Researcher: The target is bacterial cytochrome c: MKKHIKLLTISSVLALTTWGAVSFAHSEHFTKNTRSAEQSYDFRTSTMSIYKWYLSPMGAMVKGKTEFNAKAFAQYAAGLEAIATINLLEGFPKESGEDHVDDSDAKEKIWSHWEDFETKYKNLQQEAKKLVATTKTGKEADIKAQFKKTAGACAACHKEYKTK

The starting nanobody, numbered sequentially along its chain, is: QVQLQESGGGLVQAGGSLRLSCAASGRTDDIDDMGWYRQAPGKERELVATIFLGFVEDYADSVRGRFTIARDNAKNTVYLQMNSLNPEDTAVYYCNAGNPWWFSKKGGDYWGQGTQVTVSS

This is the structural model for those sequences.
């Protein structure tokens, strides 16, 4: 009886490791990708094109190339934040960078500095949420200032991890 | 297609200043990132300064505080004000314009022909 209870205790340890594996698998699933390097390259570059679609009109208003329009800005900001909910990191599996995909300019150091890469993307997601919130209540100057922070989050990742 | 024309290079004594200009012409609607790169003899081309979306500035550590990038959005022109120059800044300086978004990488970046900057000791 006590030896069977100890075996059940070992089974409970296995259950805890299963819960740890589930938590670890959930974390790895967030960043894990089973698709090919080429498919993953297509996914991440396509996602970046959608980011550009929403960023460019807002950037034009901030630069004064087009008249500032708070309603239009808010619509573009909402689109940007919606794209930021996509798990872009799933498009960066190991062995998918510039040494493995001919057209890629993703530096190999992404994978040796994954935590920083992930932090920078999460920061972009946070700044996009702040931008949407600011478009609801902020003045033009506040919206432009928050947009600059959001665009800065894009630039921070590209500076460190994009080959020129 | 986009064409880039650099100007403002030349010979200057250490401690001096130069201002580089890069004018972009042609189909500039997709130009979201402009910047300056340099290549010294026997070295690889390196980033000097970028201006993302026309207002997010970034600099190489070796030039931070001495160089300033600015864009005149009305003229599609980017400038590099170079102060406190030293002989280590001697290089060919290249203007770059392009799409920072990994999309359409082929033909997405444009390079000028370069302008020589020489800093004498």

All structures and binding changes discussed here are computed predictions, not laboratory measurements.

The first variant is D30Q/K105Q. Binder Asp30 forms a salt bridge with target Lys52, while binder Lys105 lies against the target loop of Asp103, Ser104 and Asp105. What happens?

Modeller: This is expected to reduce affinity sharply, so the starting design remains our template, the best so far. No reliable binding pose emerges. Removing charges that complement the target may be the cause.

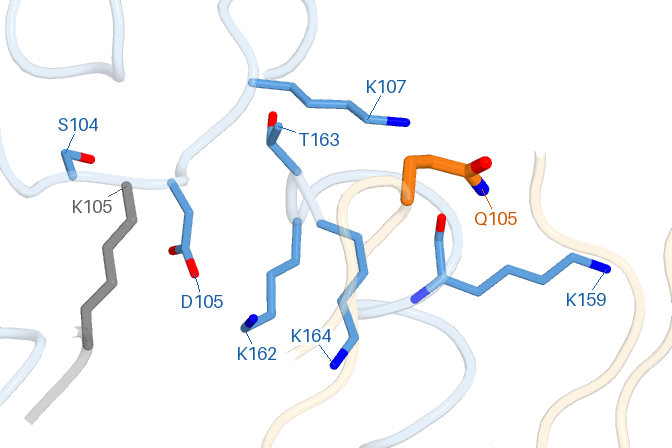
K105Q near target Ser104 and Asp105, with the old side chain gray, the new one orange and target residues blue. Here and below, any dashes link polar atoms that lie close in one sampled model; only those that persist from model to model count as bonds in the text.

Researcher: What about D30N/F52Y/F55V? Besides altering the Asp30 bridge, it replaces Phe52, which rests on target Ala151, Cys154 and Ala155, and Phe55, which covers target Val62, Lys63, Phe147, Lys148 and Ala151.

Modeller: Affinity is expected to stay about the same, and the template stands. Asn30 hydrogen-bonds to target Lys52, Tyr52 adds a hydrogen bond to target His158, and Val55 keeps only target Val62 and Lys148. Gains and losses may cancel.

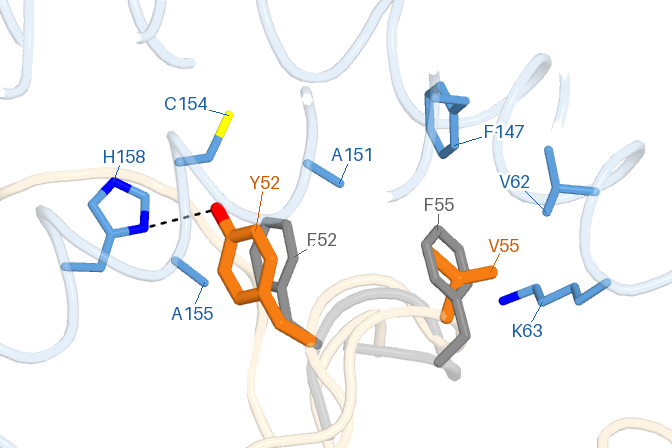
F55V and F52Y beside target Val62, Phe147, Ala155 and His158.

Researcher: In L53Y/K106Y, the original Leu53 touches target Phe147, and Lys106 pairs with target Asp103. How does that fare?

Modeller: It is expected to reduce affinity and is dropped. The new contacts are uncertain, but tyrosine cannot supply lysine's charge to the acidic target loop, a plausible cost.

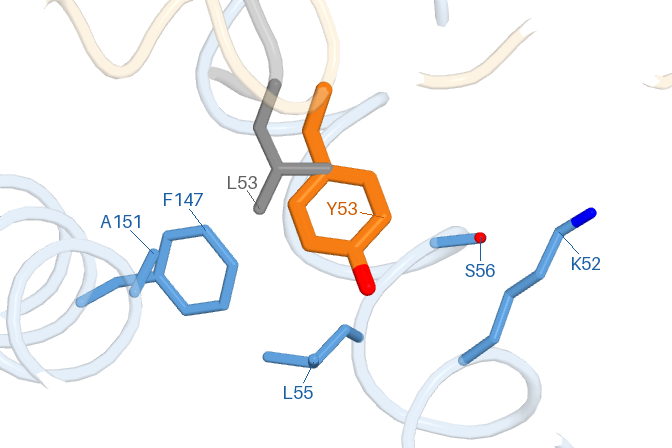
L53Y near target Leu55, Phe147 and Ala151.

Researcher: And D30Y/L53D/P100T? Asp30 and Leu53 meet target Lys52 and Phe147 respectively, and the Pro100 backbone hydrogen-bonds to target His158.

Modeller: These mutations are expected to reduce affinity greatly, so none is kept. The binder cannot be placed with confidence. One suspect is aspartate beside target Phe147, since shielding a charge from water is costly.

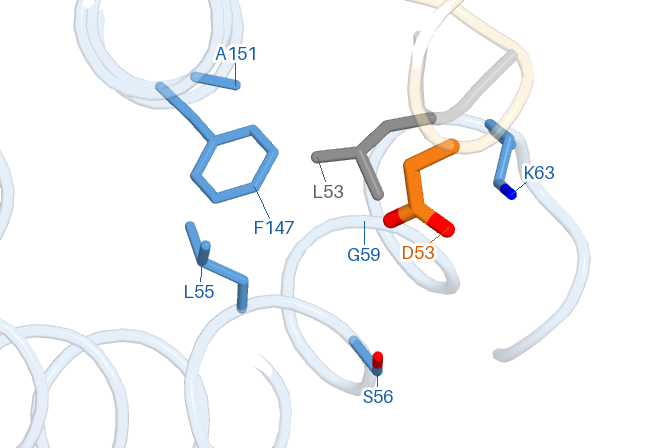
L53D with target Leu55, Lys63 and Phe147.

Researcher: F55Q/F103S changes Phe55, on the target patch around Val62 and Phe147, and Phe103, which only grazes target Thr45. What follows?

Modeller: The pair is expected to reduce affinity severely, leaving the template as it is. Without a dependable pose, I can only suggest that polar side chains replace the hydrophobic rings poorly.

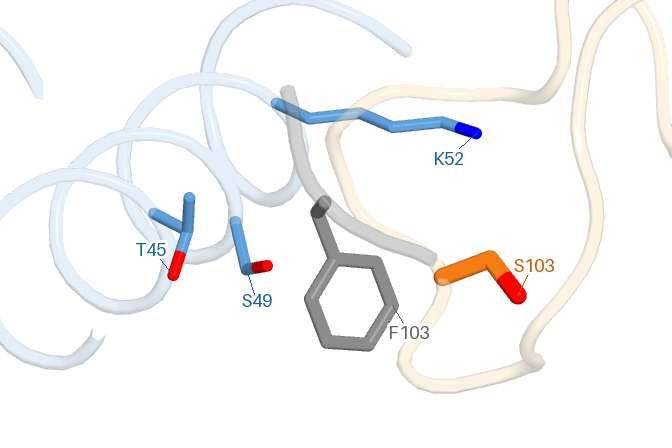
F103S near target Thr45, Ser49 and Lys52.

Researcher: How about W101F/F103W? Trp101 sits against target Met48, Lys52 and Leu55, while Phe103 has that marginal contact with target Thr45.

Modeller: This is expected to enhance affinity, and it becomes the template. Phe101 contacts target Lys52, Leu55 and His158, while Trp103 reaches target Met48, Phe92, Ala106, His158, Tyr161 and Lys162. Binder Asp30 loses its salt bridge. The large indole probably fills a previously underused hollow, although the two mutations cannot be credited separately.

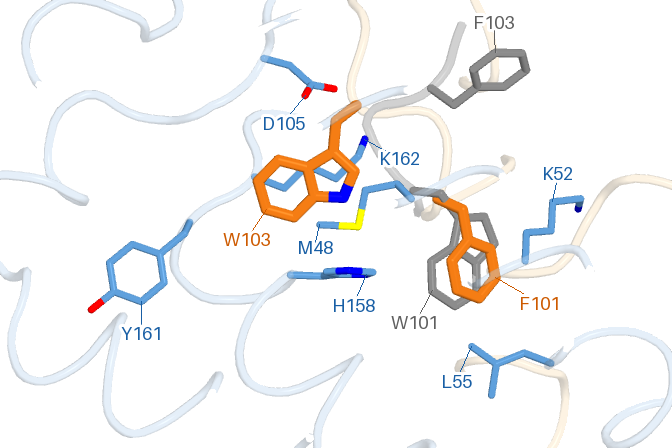
F103W and W101F among target Met48, Leu55, His158 and Tyr161.

Researcher: On that template, what does N99D/W102S do? Asn99 lies against target Lys52, and Trp102 only brushes target Ser49, Asp105 and Lys162.

Modeller: It is expected to enhance affinity, and both mutations are carried forward. Asp99 forms a salt bridge with target Lys52, and the Ser102 backbone hydrogen-bonds to target Lys162. Binder Asp30 regains its bridge, while binder Asp32 switches from target Lys52 to Lys63. Better charge pairing may explain the gain, with little packing sacrificed.

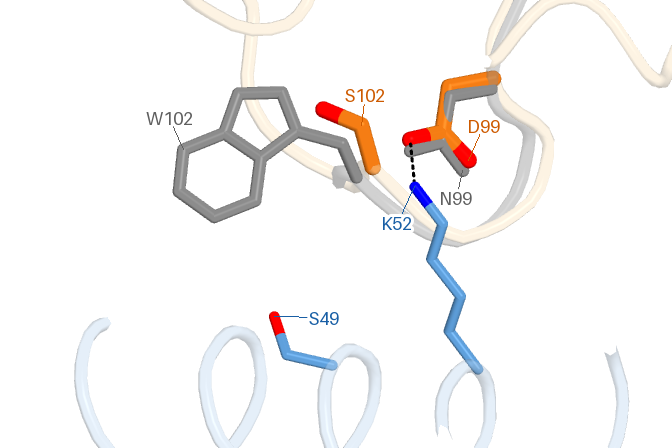
N99D and W102S beside target Ser49 and Lys52.

Researcher: Consider P100Q/W103K/K105Y. Pro100 bonds to target His158 through its backbone, Trp103 occupies the hollow by target Met48, and Lys105 pairs with target Glu98 and Asp105.

Modeller: That combination is expected to reduce affinity sharply and is set aside. Gln100 still bonds to target His158, but Lys103 merely skims target Tyr41 and Asp105, and Tyr105 finds no stable partner. Emptying the hollow and removing salt bridges probably both hurt.

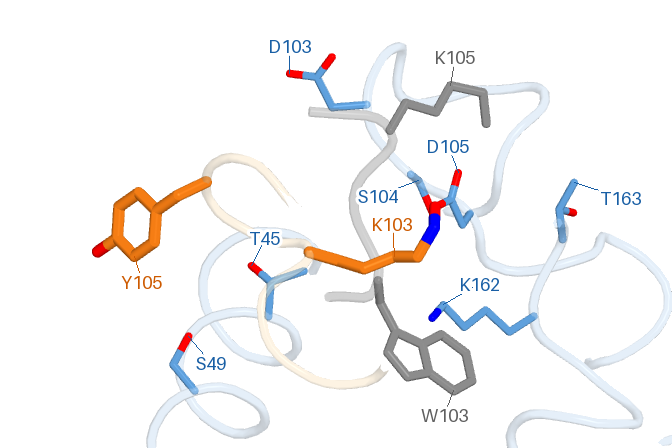
W103K and K105Y near target Thr45, Asp103, Asp105 and Lys162.

Researcher: What of D33P/F52Y/F55L? Asp33 bridges to target Lys164, while Phe52 and Phe55 cover the target surface around Ala155 and Phe147.

Modeller: It is expected to reduce affinity greatly, so the template holds. No trustworthy pose is available. Tyr52 with a smaller residue at 55 is tolerated in an earlier variant, which casts suspicion on proline: it removes a charge and may distort CDR1.

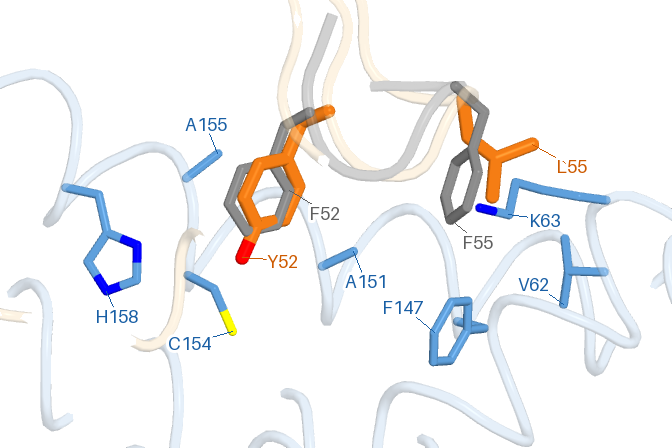
F55L and F52Y with target Val62, Phe147, Cys154 and His158.

Researcher: Next is F52V/F101L. Phe52 spans target Ala151, Cys154 and Ala155, and Phe101 now meets target Tyr51, Lys52 and Leu55.

Modeller: Together they are expected to reduce affinity substantially, and both phenylalanines stay. Val52 retains only target Ala155, and Leu101 loses target Tyr51. The smaller side chains apparently lack the reach of the rings, so hydrophobicity alone seems insufficient.

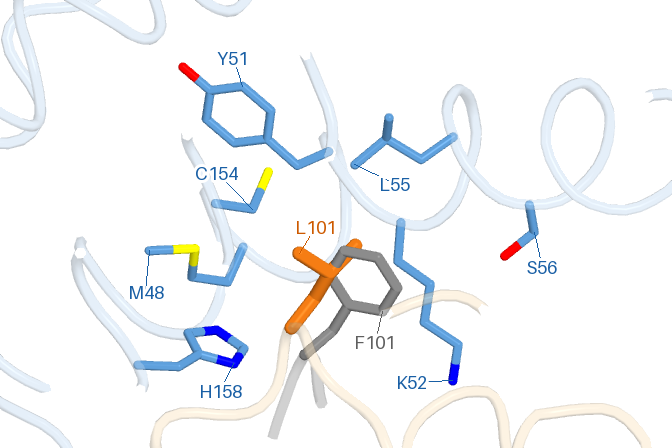
F101L among target Tyr51, Lys52 and Leu55.

Researcher: And F52A/K105Q/D109Y? Phe52 covers the target helix at Ala155, Lys105 engages target Glu98 and Asp105, and Asp109 pairs with target Lys164 while lying near the like-charged Asp105.

Modeller: This variant is expected to reduce affinity severely and is discarded. Ala52 and Gln105 hardly reach the target, and Tyr109 leans on target Lys164 without a salt bridge. Lost packing and lost charge pairing probably add up.

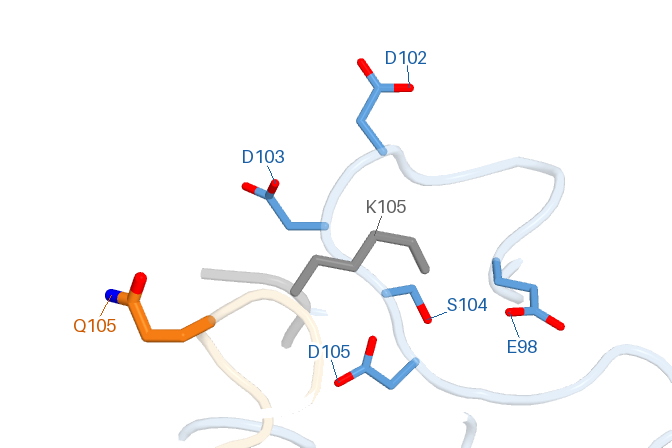
K105Q beside target Glu98, Asp103 and Asp105.

Researcher: In L53Y/V56I, Leu53 starts with only faint contact to target Lys63 and Ala151, and Val56 touches that same alanine. What is predicted?

Modeller: The mutations are expected to reduce affinity, so neither is adopted. Tyr53 rests on target Ala151, and Ile56 on target Ala151 and Gly152, while binder Phe55 loses target Lys63. These contacts do not clearly explain the decline.

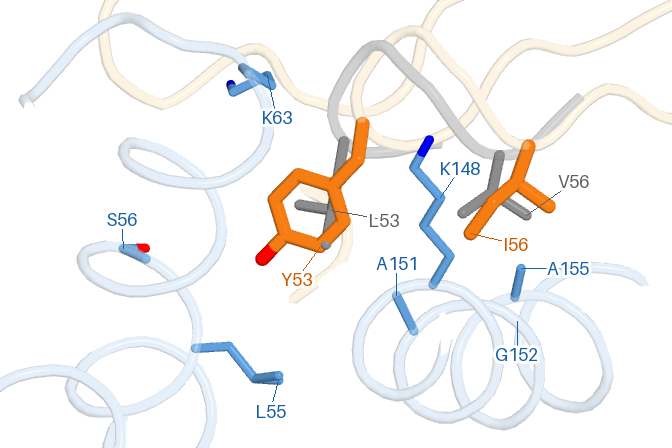
V56I and L53Y near target Lys63, Ala151 and Gly152.

Researcher: What about F52Y/W103F? Phe52 lies on target Ala151, Cys154 and Ala155. Trp103 fills its hollow and hydrogen-bonds to target His158.

Modeller: It is expected to reduce affinity greatly, and the template is unchanged. Tyr52 bonds to target His158 but leaves Ala151. Phe103 loses target Ala106 and Tyr161, along with the histidine hydrogen bond. Given the earlier tolerance of Tyr52, the likelier cause is losing tryptophan's larger ring and its NH donor.

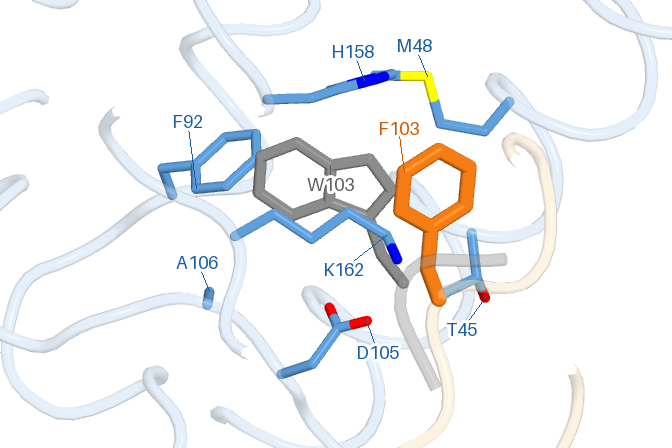
W103F among target Met48, Phe92, Ala106 and His158.

Researcher: Take L53I/D99N/D109F. Leu53 makes little contact, while Asp99 and Asp109 form salt bridges with target Lys52 and Lys164 respectively.

Modeller: These are expected to reduce affinity and are not retained. Ile53 gains target Phe147 and Ala151, and Phe109 lies against target Lys164, but Asn99 scarcely meets target Lys52. The added packing seems not to repay the lost charge pairs.

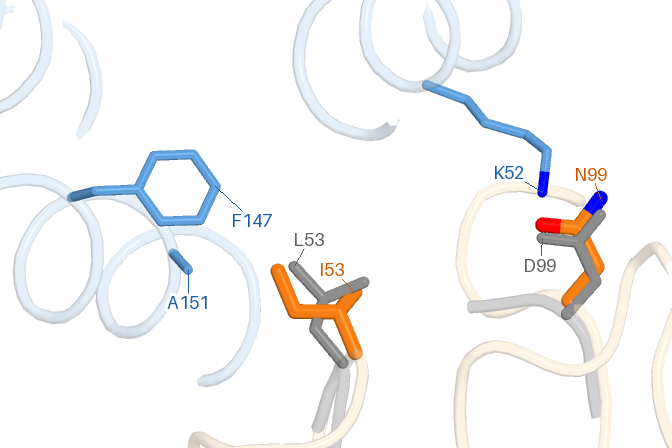
L53I and D99N with target Lys52, Phe147 and Ala151.

Researcher: How does F55V/P100S/K106R fare? Phe55 covers the patch around target Val62 and Phe147, Pro100 has its backbone bond to target His158, and Lys106 pairs with target Asp103.

Modeller: It is expected to enhance affinity and becomes the template. Val55 keeps the patch except target Ala151, Arg106 preserves the salt bridge, and Ser100 bonds to target His158 through both backbone and side chain. That added bond is a plausible contributor, though no variant isolates it.

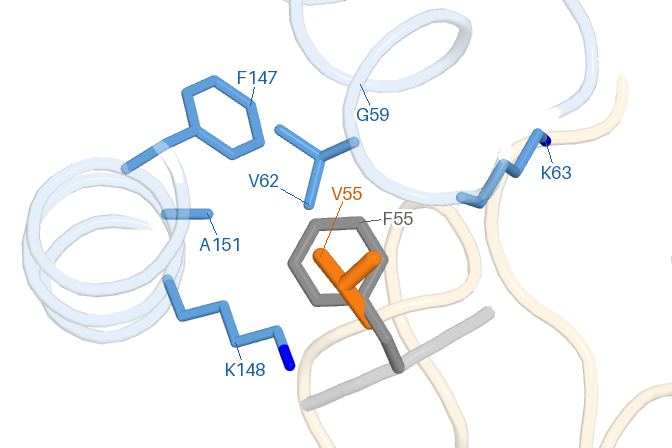
F55V beside target Val62, Lys63, Phe147 and Lys148.

Researcher: Then D29S/D30S/D109N? Asp29 has no lasting target contact, Asp30 holds target Lys52 by charge and backbone, and Asp109 pairs with target Lys164.

Modeller: Predicted affinity is essentially unchanged, so the template stays. Ser30 keeps the backbone bond, and Asn109 only grazes target Lys164. Binder Asp32 takes up a salt bridge with target Lys52, which may compensate.

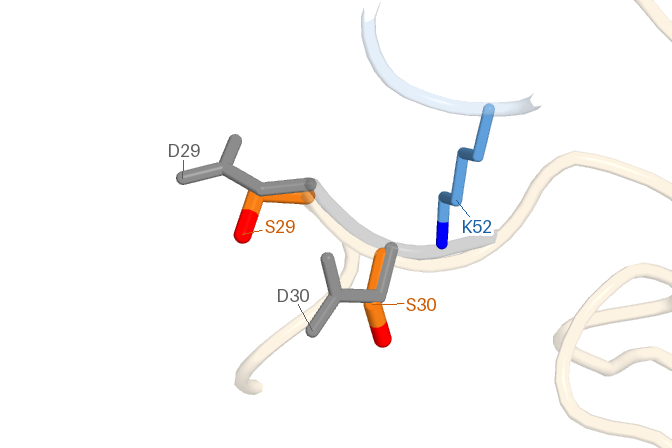
D30S and D29S near target Lys52.

Researcher: What happens with L53S/V55D/S100Y? Leu53 and Val55 both touch target Phe147, and Ser100 bonds to target His158.

Modeller: This is expected to reduce affinity sharply and is left behind. The pose is uncertain, but serine and aspartate probably suit the hydrophobic patch poorly, and tyrosine may crowd the histidine.

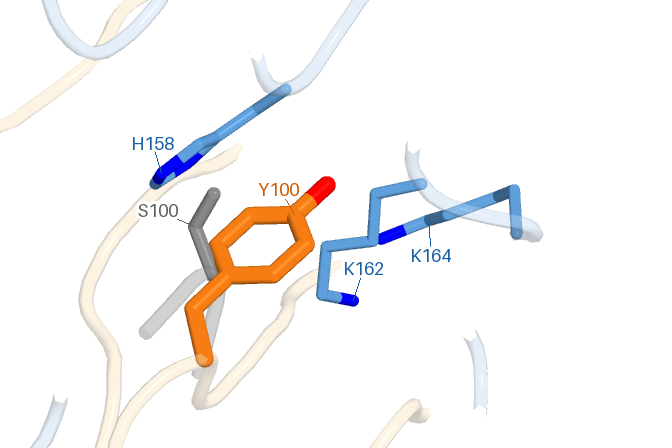
S100Y near target His158, Lys162 and Lys164.

Researcher: And D30S/D33E/R106K? Asp30 bridges to target Lys52, Asp33 now hardly reaches target Lys164, and Arg106 pairs with target Asp103.

Modeller: Affinity is expected to hold about level, and the template is kept. Ser30 retains its backbone bond as binder Asp32 again picks up target Lys52. The longer Glu33 bridges to target Lys164, and Lys106 still pairs with target Asp103. The charge pairs appear to rearrange without net benefit.

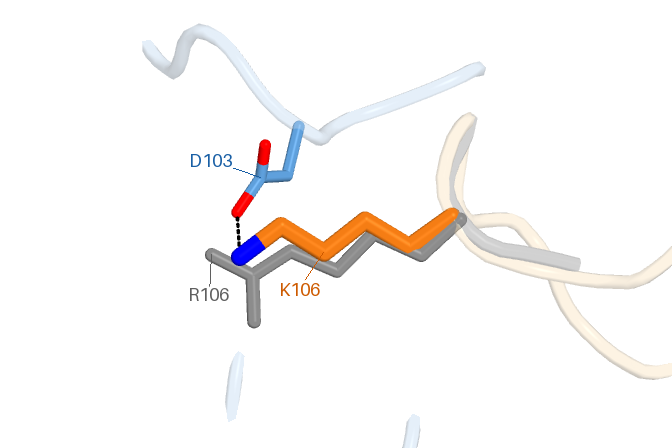
R106K beside target Asp103.

Researcher: Which design comes out best overall?

Modeller: The one carrying F55V/N99D/P100S/W101F/W102S/F103W/K106R. Together these are expected to enhance affinity greatly over the start, with a confidently predicted interface. Its sequence is: QVQLQESGGGLVQAGGSLRLSCAASGRTDDIDDMGWYRQAPGKERELVATIFLGVVEDYADSVRGRFTIARDNAKNTVYLQMNSLNPEDTAVYYCNAGDSFSWSKRGGDYWGQGTQVTVSS

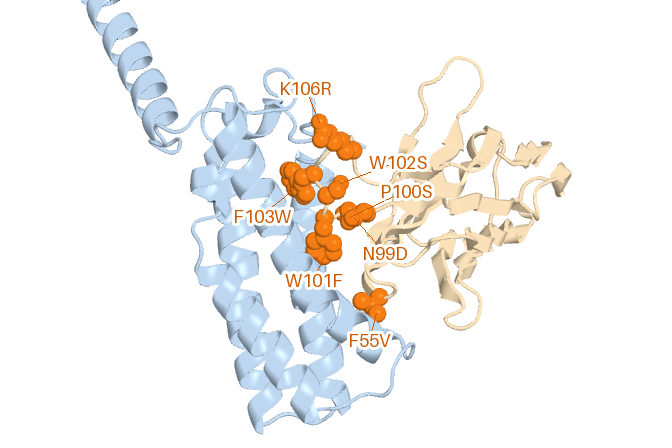
The final complex, with the target pale blue, the binder pale orange and side chains that differ from the start as orange spheres.

Researcher: So what does this target want from a binder?

Modeller: The predictions favor an aromatic core: binder Trp103 between target Met48, His158 and Tyr161, Phe101 against target Tyr51, Lys52 and Leu55, and Phe52 on the target helix at Cys154. Binder positions 53 and 55 suit hydrophobic side chains near target Phe147, with valine sufficient at 55. At 100, a small serine can hydrogen-bond to target His158.

Around that core they favor complementary charges: binder Asp99 for target Lys52, and Lys105 plus lysine or arginine at 106 for the acidic target loop. Binder Asp30 and Asp109 look more replaceable.

They disfavor shrinking the core rings, putting aspartate at 53 or 55, introducing proline at 33, and removing the positive charges at 105 or 106. Because every variant combines mutations, these preferences for individual positions remain inferences.